# Nanobody variants against an actinomycete ABM domain-containing protein

The target was an ABM domain-containing protein from Actinomycetes.

Target sequence: MSYCAEIVRFTLADSDVDTFLARRQDAIKEVKAAHPKLWSVPMCSRRADGRWVDVWIYETEEAAKTANADAANLPKFLAMVELLDNLDIEATHMPAGAVSPL

Starting nanobody, numbered sequentially along the chain: QVQLQESGGGLVQAGGSLRLSCTTSGFTRNLYYMSWFRQAPGEEREFVGEIPSFSGYARYADSVKGRFTISRDNAKNTFYLQMNSLKTEDTAVYYCARRLVTLNDPVNPANYDPWGQGTQVTVSS

Co-folded model of the target and the binder:
């Protein structure tokens, strides 16, 4: 059994960071409510080169695909993404054994 | 003015492979899906598959699952259809088309604008 960890990459204007983070909280709630197999959203970080990495983890790849296909019904998610440029979502397989809580 | 152009069609033997390209221009940062359709003579356009502009989560019609793969290269503004294990039934004109993310039905050709001009794929036995 493996989770689908979405590695989300984008660029974001510095002036939009606070607005993005606020919209992101709303988007997480909206997506979790509509797609309860959203398992964890553990981080969102800016790299040294200024690009951003966000990670969203679903219980399965099929759940991630379903959520991505449902964007028309997720206005909070769309409002968050509207601030982003060069958005790219990479699906990865995260084995259950890779979960390492401290 | 958004424009799409397919390329890479041709003649191939059954069991062979072919890769089509769809080059985009004039696109904004709107969320959209890029789809491939095909049309055999005397038939309506048939959905083949789609890929979001923002992820690799492609979806496919049952008739091509496991044989066709859609991918994107955002740096080149290009989407690809990799066709493997081709059958004579795959003979058609192949089109790429854009559907904005707010339009829910991927198999309905009315939800797509613009369309490419098409590229012919012919699979010989």
């Amino acid at each position: 059994m493996s989770y689908c960890a979405e590695i989300v990459r984008f660029t974001l204007a510095d002036s939009d960071v606070d607005t993005f983070l606020a919209r992101r909280q709303d988007a997480i709630k909206e997506v979790k409510a509509a797609h309860p197999k959203l398992w964890s959203v553990p981080m969102c970080s800016r790299r040294a080169d200024g690009r951003w990495v966000d990670v969203w983890i679903y219980e399965t790849e099929e759940a991630a695909k379903t959520a991505n296909a449902d964007a028309a019904n997720l206005p909070k998610f769309l409002a968050m993404v509207e601030l982003l440029d060069n958005l790219d979502i990479e699906a990865t397989h995260m084995p259950a054994g890779a979960v390492s809580p401290l | 003015q958004v424009q799409l152009q397919e390329s890479g069609g041709g003649l191939v033997q059954a069991g062979g492979s072919l890769r089509l390209s769809c080059t985009t221009s004039g696109f904004t940062r709107n969320l959209y899906y890029m789809s491939w359709f095909r049309q055999a003579p005397g038939e309506e356009r048939e959905f083949v598959g789609e890929i979001p502009s923002f992820s690799g989560y492609a979806r496919y019609a049952d008739s091509v699952k496991g044989r066709f793969t859609i991918s994107r290269d955002n740096a080149k503004n290009t989407f690809y259809l990799q066709m493997n294990s081709l059958k004579t039934e795959d003979t058609a004109v192949y089109y790429c088309a854009r559907r904005l993310v707010t339009l829910n039905d991927p198999v309905n050709p009315a939800n797509y604008d613009p369309w490419g001009q098409g590229t012919q794929v012919t699979v010989s036995s």

All structures and all changes in binding were computed predictions, not measurements.

## The CDR3 periphery and the tyrosines of CDR1 and CDR2

The first mutant, p.Ala110Asp, ranked about level with the starting design, which remained the baseline. Neither alanine nor aspartate at this CDR3 position made a lasting contact with the target, so the added charge probably had little to attract or repel.

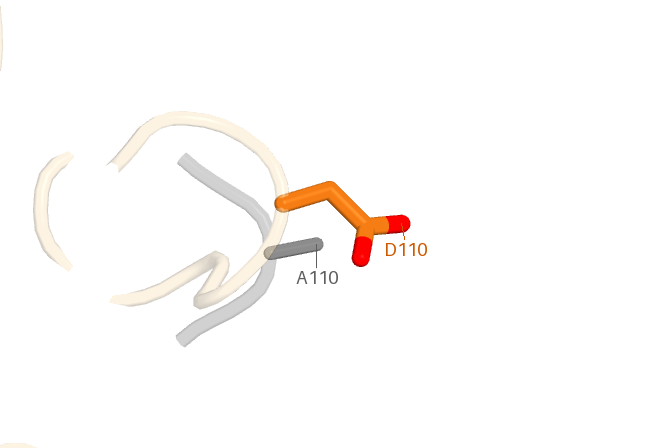
The p.Ala110Asp edit, with the old side chain gray and the new one orange; target residues, blue in close-ups, were too distant to draw. These views use one predicted model apiece and draw its polar contacts as dashes; the text counts only contacts that most of the models share.

The double mutant p.Tyr57Met/p.Ala58Glu came out far behind in the prediction. In the baseline, Tyr57 of CDR2 hydrogen-bonded to target Glu6 and packed against it and target Ala64, Lys65, Asn68 and Ala91, bridging strand and helix. Binder Ala58 had no stable contact. The mutant could not be placed reliably on the target. Loss of the tyrosine seemed the likelier cause, although the edits were not separated.

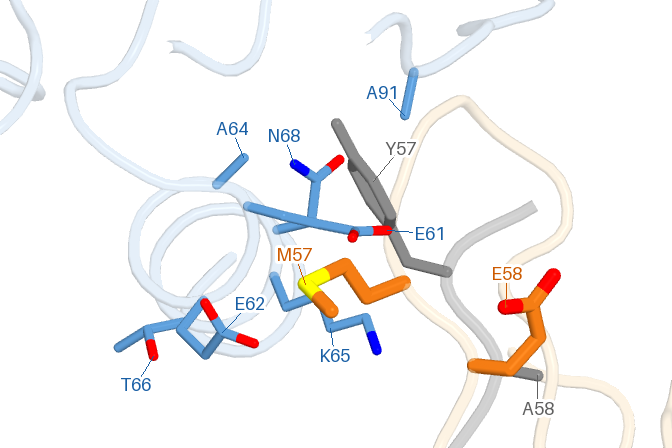
The p.Tyr57Met/p.Ala58Glu mutant laid onto the baseline pose, with target Glu61, Glu62, Ala64, Lys65, Thr66, Asn68 and Ala91.

With p.Tyr33Asn, in CDR1, predicted affinity fell sharply. The tyrosine had formed a hydrogen bond to the backbone of target Asn68, whereas the mutant had no dependable binding geometry. Asparagine can also form hydrogen bonds, but it may have been too short to occupy the same space.

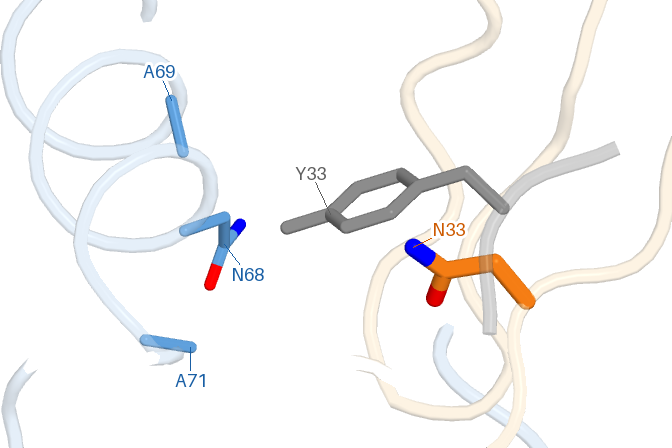
The p.Tyr33Asn edit beside target Asn68, Ala69 and Ala71.

The mutant p.Tyr57Asn scored far below the baseline. Its position on the target was uncertain, so no new contacts could be assigned. Replacing binder Tyr57 was thus enough for a large predicted loss, plausibly because a small amide could neither reach target Glu6 nor cover the adjacent helix as the ring had.

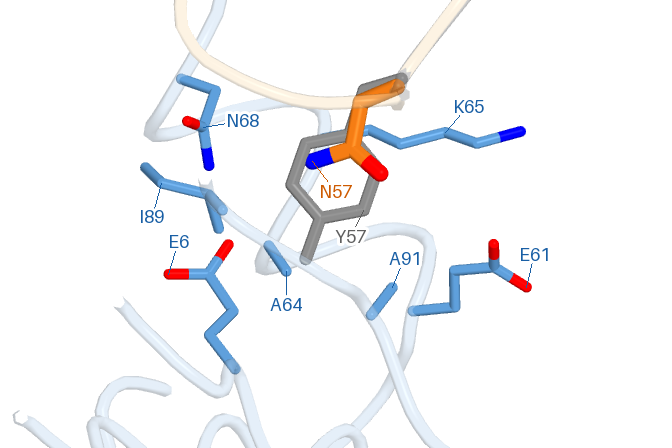
The p.Tyr57Asn mutant laid onto the baseline pose, with target Glu6, Glu61, Ala64, Lys65, Asn68, Ile89 and Ala91.

The CDR2 pair p.Ser53Arg/p.Tyr57Thr ranked much lower. Binder Ser53 had only grazed target Leu87, while Tyr57 had made extensive contact, and no convincing complex emerged once both were replaced. Threonine probably left much of the ring's space empty, though the bulky arginine may have carried its own cost.

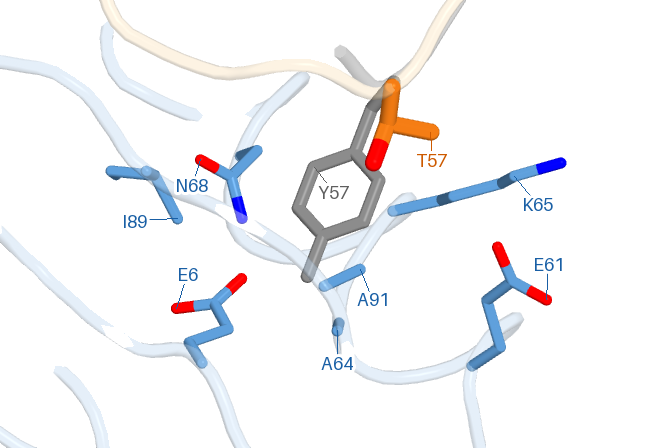
The p.Tyr57Thr edit laid onto the baseline pose, among target Glu6, Glu61, Ala64, Lys65, Asn68, Ile89 and Ala91.

## Around the target helix and loop from Ala64 to Asn73

In CDR3, p.Asn104Leu was expected to hurt binding. The asparagine had lightly brushed target Ala72 and Asn73, and leucine packed against Ala72. That added nonpolar contact brought no advantage, which suggested that this target loop was better matched by a polar side chain.

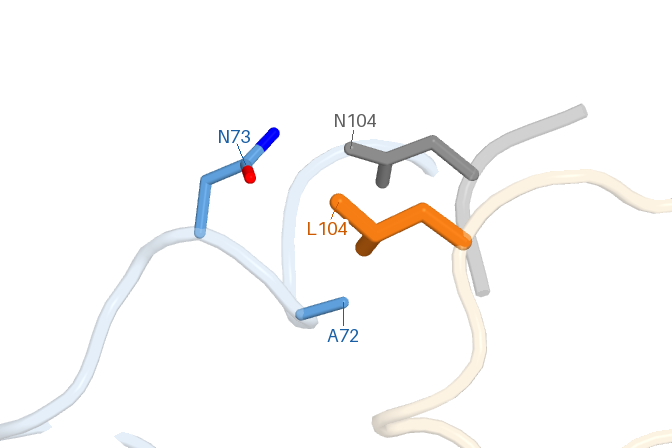
The p.Asn104Leu edit next to target Ala72 and Asn73.

The mutant p.Tyr57Asp ranked lower than the baseline, still the starting design. No trustworthy pose replaced the tyrosine's hydrogen bond and packing. Aspartate lacks the ring and would bring a negative charge toward target Glu6, both plausible liabilities. The contacts did not explain why the penalty was milder than with asparagine.

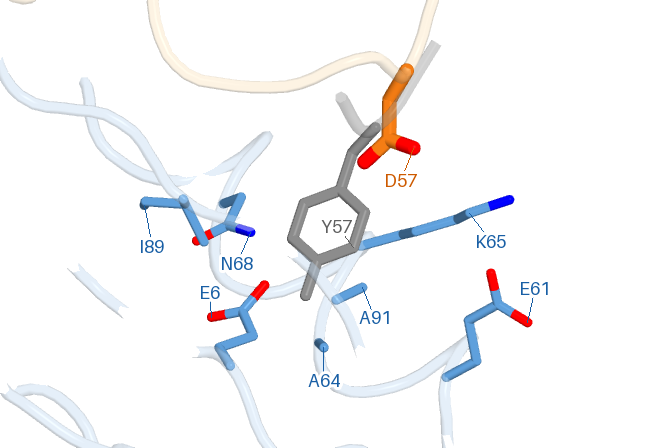
The p.Tyr57Asp edit with target Glu6, Glu61, Ala64, Lys65, Asn68, Ile89 and Ala91.

At the neighboring CDR2 position, p.Ala58Thr came out ahead in the prediction and became the baseline. Neither residue held a steady contact with the target in this comparison, but elsewhere binder Leu31 gained packing against target Leu87. The β-branched threonine may have acted indirectly, by influencing the conformation of the binder.

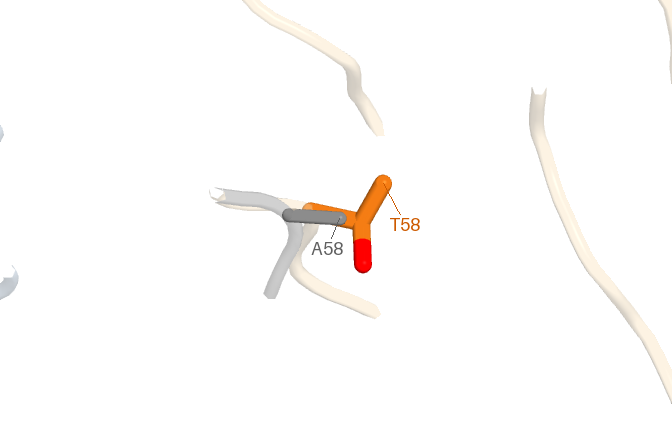
The p.Ala58Thr edit, with no target residue near enough to be drawn.

On this background, p.Tyr33Arg left predicted affinity essentially unchanged and was not kept. Arginine preserved the hydrogen bond to the backbone of target Asn68 and added one to its side chain. Set beside the asparagine mutant, this suggested that binder position 33 could do without a ring if its side chain was long and polar.

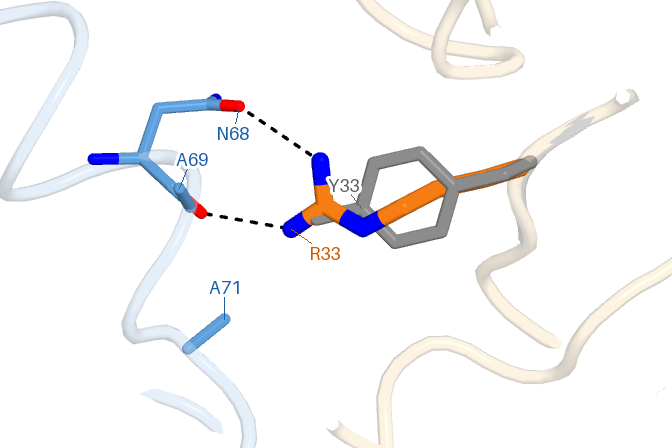
The p.Tyr33Arg edit beside target Asn68, Ala69 and Ala71.

The edit p.Tyr57Phe scored far below the baseline. Phenylalanine lay against target Glu61, Ala64, Lys65 and Ala91, but the hydrogen bond to Glu6 disappeared, as did packing with Glu6 and Asn68. Binder Leu31 also parted from target Leu87, and binder Asn104 from target Ala72. Since only a hydroxyl had been removed, that group appeared to hold the ring in place and help seat the other loops.

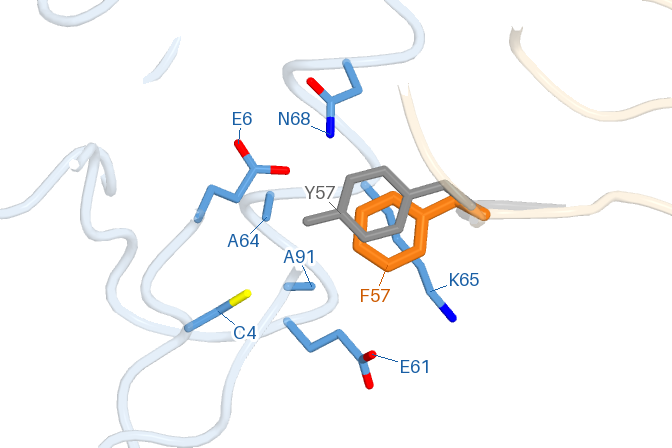
The p.Tyr57Phe edit among target Cys4, Glu6, Glu61, Ala64, Lys65, Asn68 and Ala91.

## The target's nonpolar surfaces at Leu78, Leu87 and Ile89

Predicted affinity fell steeply for p.Phe54Met/p.Val101Met. In CDR2, Phe54 had rested on target Leu87 and Ile89 and shared a backbone hydrogen bond with Ile89. Met54 contacted target Asn68 and Ile89 but lost both Leu87 and that bond. In CDR3, Met101 packed against target Ala71, which valine had only skimmed. The lost contacts pointed toward position 54, although neither edit was tested alone.

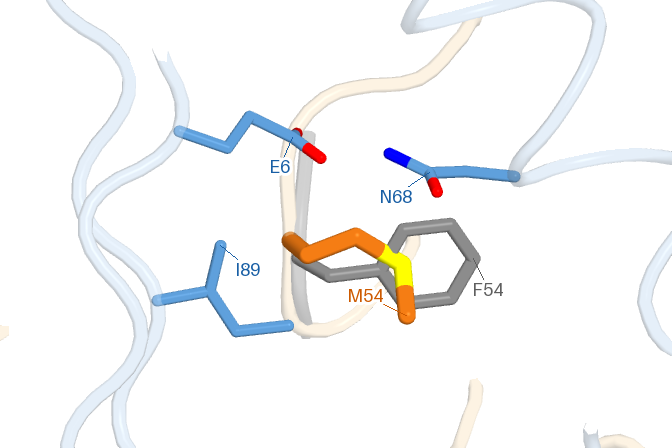
The p.Phe54Met edit, with the old binder laid onto the new pose, near target Glu6, Asn68 and Ile89.

The single edit p.Val101Leu ranked higher and was carried forward. Valine had made only glancing contact with target Ala71, Ala72 and Leu78, whereas the longer leucine settled against Ala71 and Leu78, probably filling this nonpolar patch better. Binder Arg29 gained a hydrogen bond to the backbone of target Leu84, and binder Asn30 gained one to the backbone of target Leu87, along with packing against Asn86. Binder Leu31 lost target Val81, and binder Tyr33 lost its bond to target Asn68, so that bond alone was unlikely to explain the earlier sensitivity of position 33.

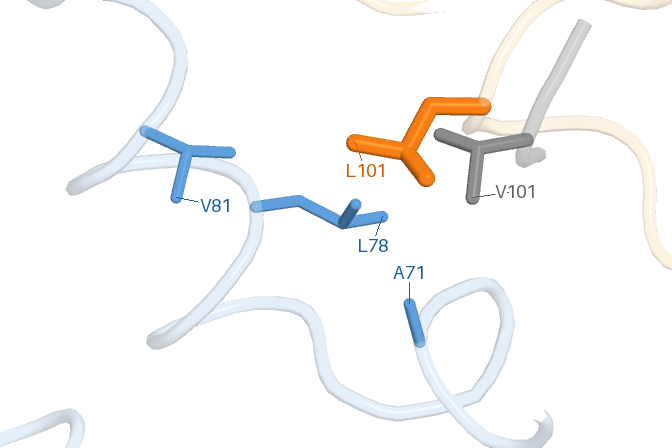
The p.Val101Leu edit with target Ala71, Leu78 and Val81.

The combination p.Ser53Ala/p.Val107Tyr scored above the baseline and replaced it. Neither position 53 in CDR2 nor position 107 in CDR3 engaged the target consistently, before or after editing. The contacts therefore offered no explanation, and the gain could not be assigned to either edit.

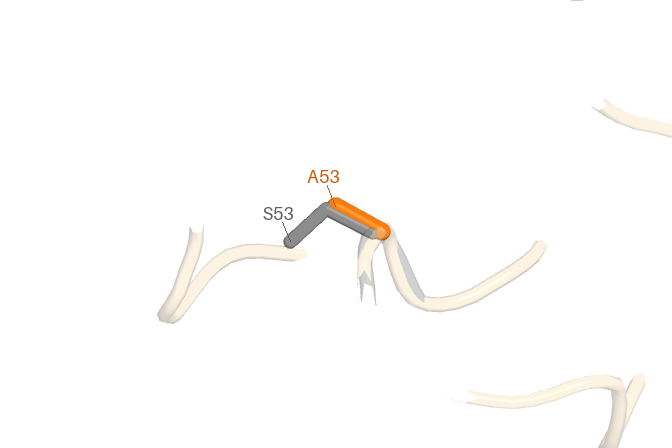
The p.Ser53Ala edit, with no target residue within drawing distance.

The mutant p.Phe54Ile came out behind in the prediction. Isoleucine retained contact with target Leu87 and the backbone hydrogen bond to target Ile89, but no longer packed against Ile89. Binder Ser55 also lost Ile89 and binder Asn30 lost its packing with Leu87, while binder Leu31 regained target Val81. Hydrophobicity alone seemed insufficient where a broad ring had spanned both target side chains.

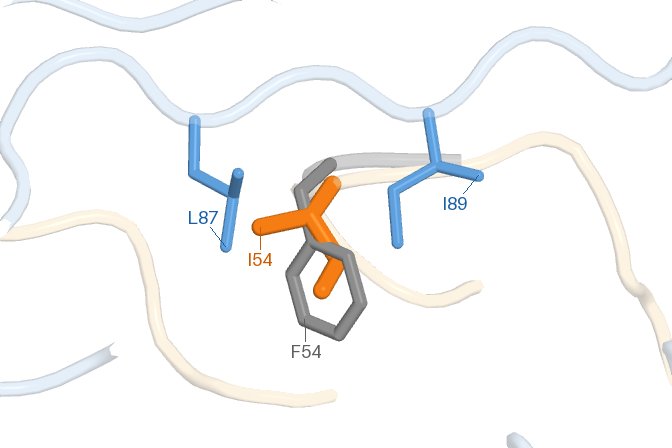
The p.Phe54Ile edit beside target Leu87 and Ile89.

One residue further along CDR2, p.Ser55Tyr ranked far lower. Serine had packed only against target Ile89, while tyrosine also reached target Glu6, Asn68 and Ala91 and hydrogen-bonded to Glu6. Binder Tyr33 recovered its bond to the target backbone, but binder Tyr57 lost its bond to Glu6, and binder Asn30 lost packing with target Asn86 and Leu87. The new ring apparently competed with Tyr57 for the same site, gaining contacts at the expense of more useful ones.

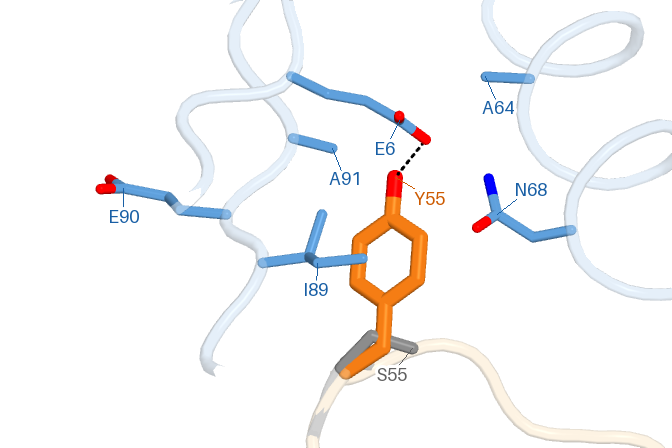
The p.Ser55Tyr edit among target Glu6, Ala64, Asn68, Ile89, Glu90 and Ala91.

The edit p.Phe54Ser was expected to hurt binding severely. Whereas phenylalanine had covered target Leu87 and Ile89, the serine mutant gave no reliable arrangement of the complex. A small polar residue offers little to such a surface, which may be why it fared worse than isoleucine.

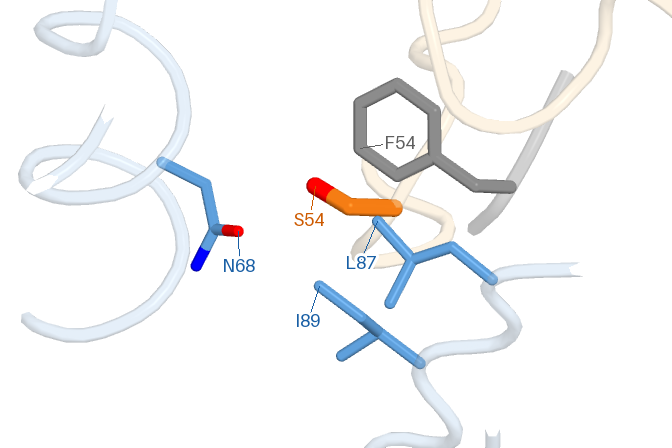
The p.Phe54Ser mutant laid onto the baseline pose, with target Asn68, Leu87 and Ile89.

## The CDR1 edge and the neighboring loops

For p.Asn30Leu/p.Leu103Met, predicted affinity fell. In CDR1, Asn30 had lain against target Asn86 and Leu87 and hydrogen-bonded to the Leu87 backbone. Leucine, whose side chain cannot form such a bond, kept no persistent contact. Position 103 in CDR3 only grazed target Ala72 with either residue. The missing amide was the more plausible cause, but its effect was not isolated.

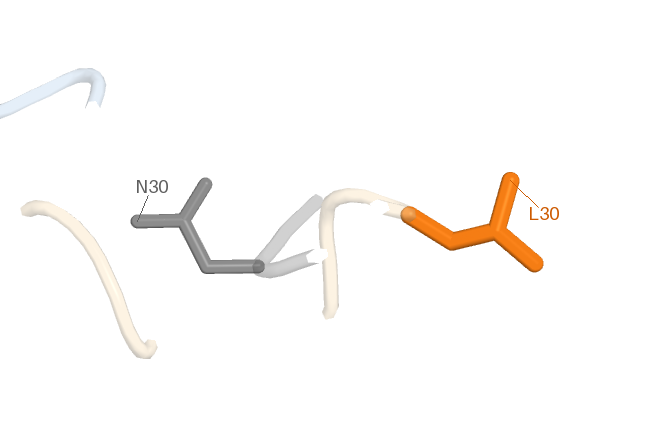
The p.Asn30Leu edit, with the old binder laid onto the new pose and no target residue close enough to draw.

The mutant p.Thr58Glu/p.Leu101Phe scored below the baseline. Binder Thr58 by now formed a hydrogen bond to target Lys65 through its backbone, and glutamate preserved it. Binder Phe101 touched target Leu78 and Val81 in place of Ala71 and Leu78. Binder Leu31 regained target Val81, but binder Tyr57 lost target Ala64, and framework Arg72 lost its salt bridge to target Asp88. The larger ring may have shifted the nanobody, though the new charge could also have contributed.

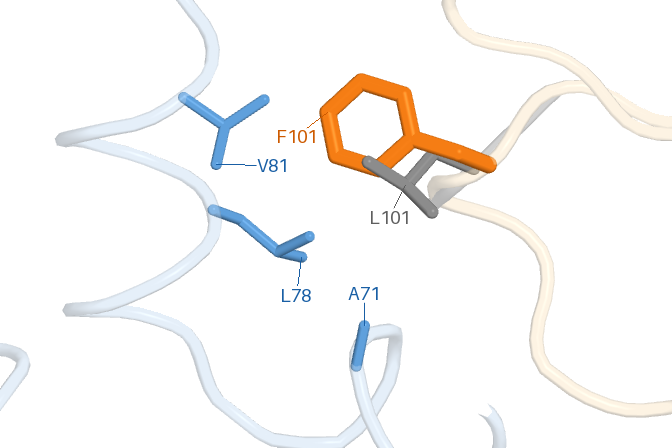
The p.Leu101Phe edit with target Ala71, Leu78 and Val81.

The CDR1 charge reversal p.Arg29Glu came out far behind in the prediction. Arginine had formed salt bridges with target Glu82 and Asp85 and hydrogen bonds to the backbones of target Glu82 and Leu84. Glutamate kept none of these and placed a negative charge near Asp85. Binder Asn30 also lost packing with target Asn86 and Leu87, and binder Tyr57 with target Ala64. Repulsion from the acidic patch probably compounded the lost attraction.

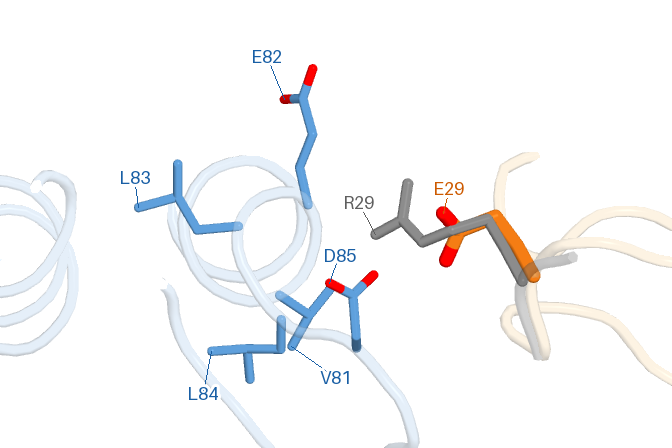
The p.Arg29Glu edit beside target Val81, Glu82, Leu83, Leu84 and Asp85.

## The interface as a whole

The best design carried p.Ser53Ala/p.Ala58Thr/p.Val101Leu/p.Val107Tyr. It ranked far higher than the starting nanobody, and its interface was predicted with confidence.

Final sequence: QVQLQESGGGLVQAGGSLRLSCTTSGFTRNLYYMSWFRQAPGEEREFVGEIPAFSGYTRYADSVKGRFTISRDNAKNTFYLQMNSLKTEDTAVYYCARRLLTLNDPYNPANYDPWGQGTQVTVSS

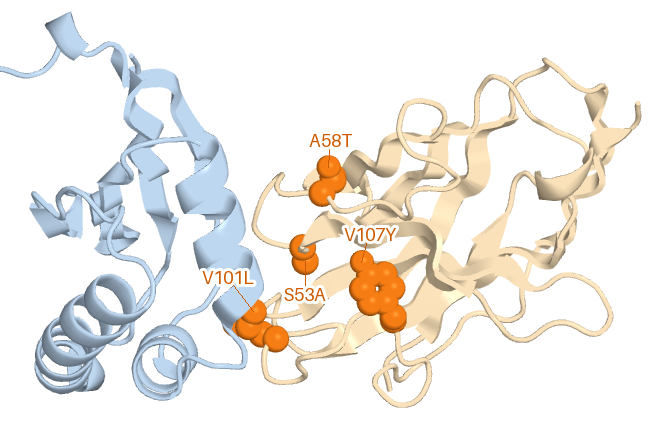
The final complex, with the target pale blue, the binder pale orange and the side chains that differ from the start shown as orange spheres.

The predictions favored a binder anchored through CDR2. Position 57 called for tyrosine, with its ring against the target helix and its hydroxyl bonded to target Glu6. Position 54 was best served by phenylalanine, which covered target Leu87 and Ile89 while its backbone paired with the target strand. Between them, position 55 did better with a small residue.

Around this core, the models favored a positive Arg29 facing target Glu82 and Asp85, and probably an amide at binder position 30 to meet the target backbone. Framework Arg72 supplied a further salt bridge to target Asp88. In CDR3, leucine at 101 suited target Ala71 and Leu78, while Asn104 ended up packed against target Ala72 and hydrogen-bonded to Asn73. Binder Thr58 and the Ala53/Tyr107 pair were also favored, for reasons the contacts left unclear.

The predictions argued against replacing binder Tyr57 or Phe54, even with similar residues, and against a bulky ring at 55, a negative charge at 29, a short asparagine at 33 or leucine at 104. Additional contacts were not expected to help when they displaced the interactions of the two aromatic anchors.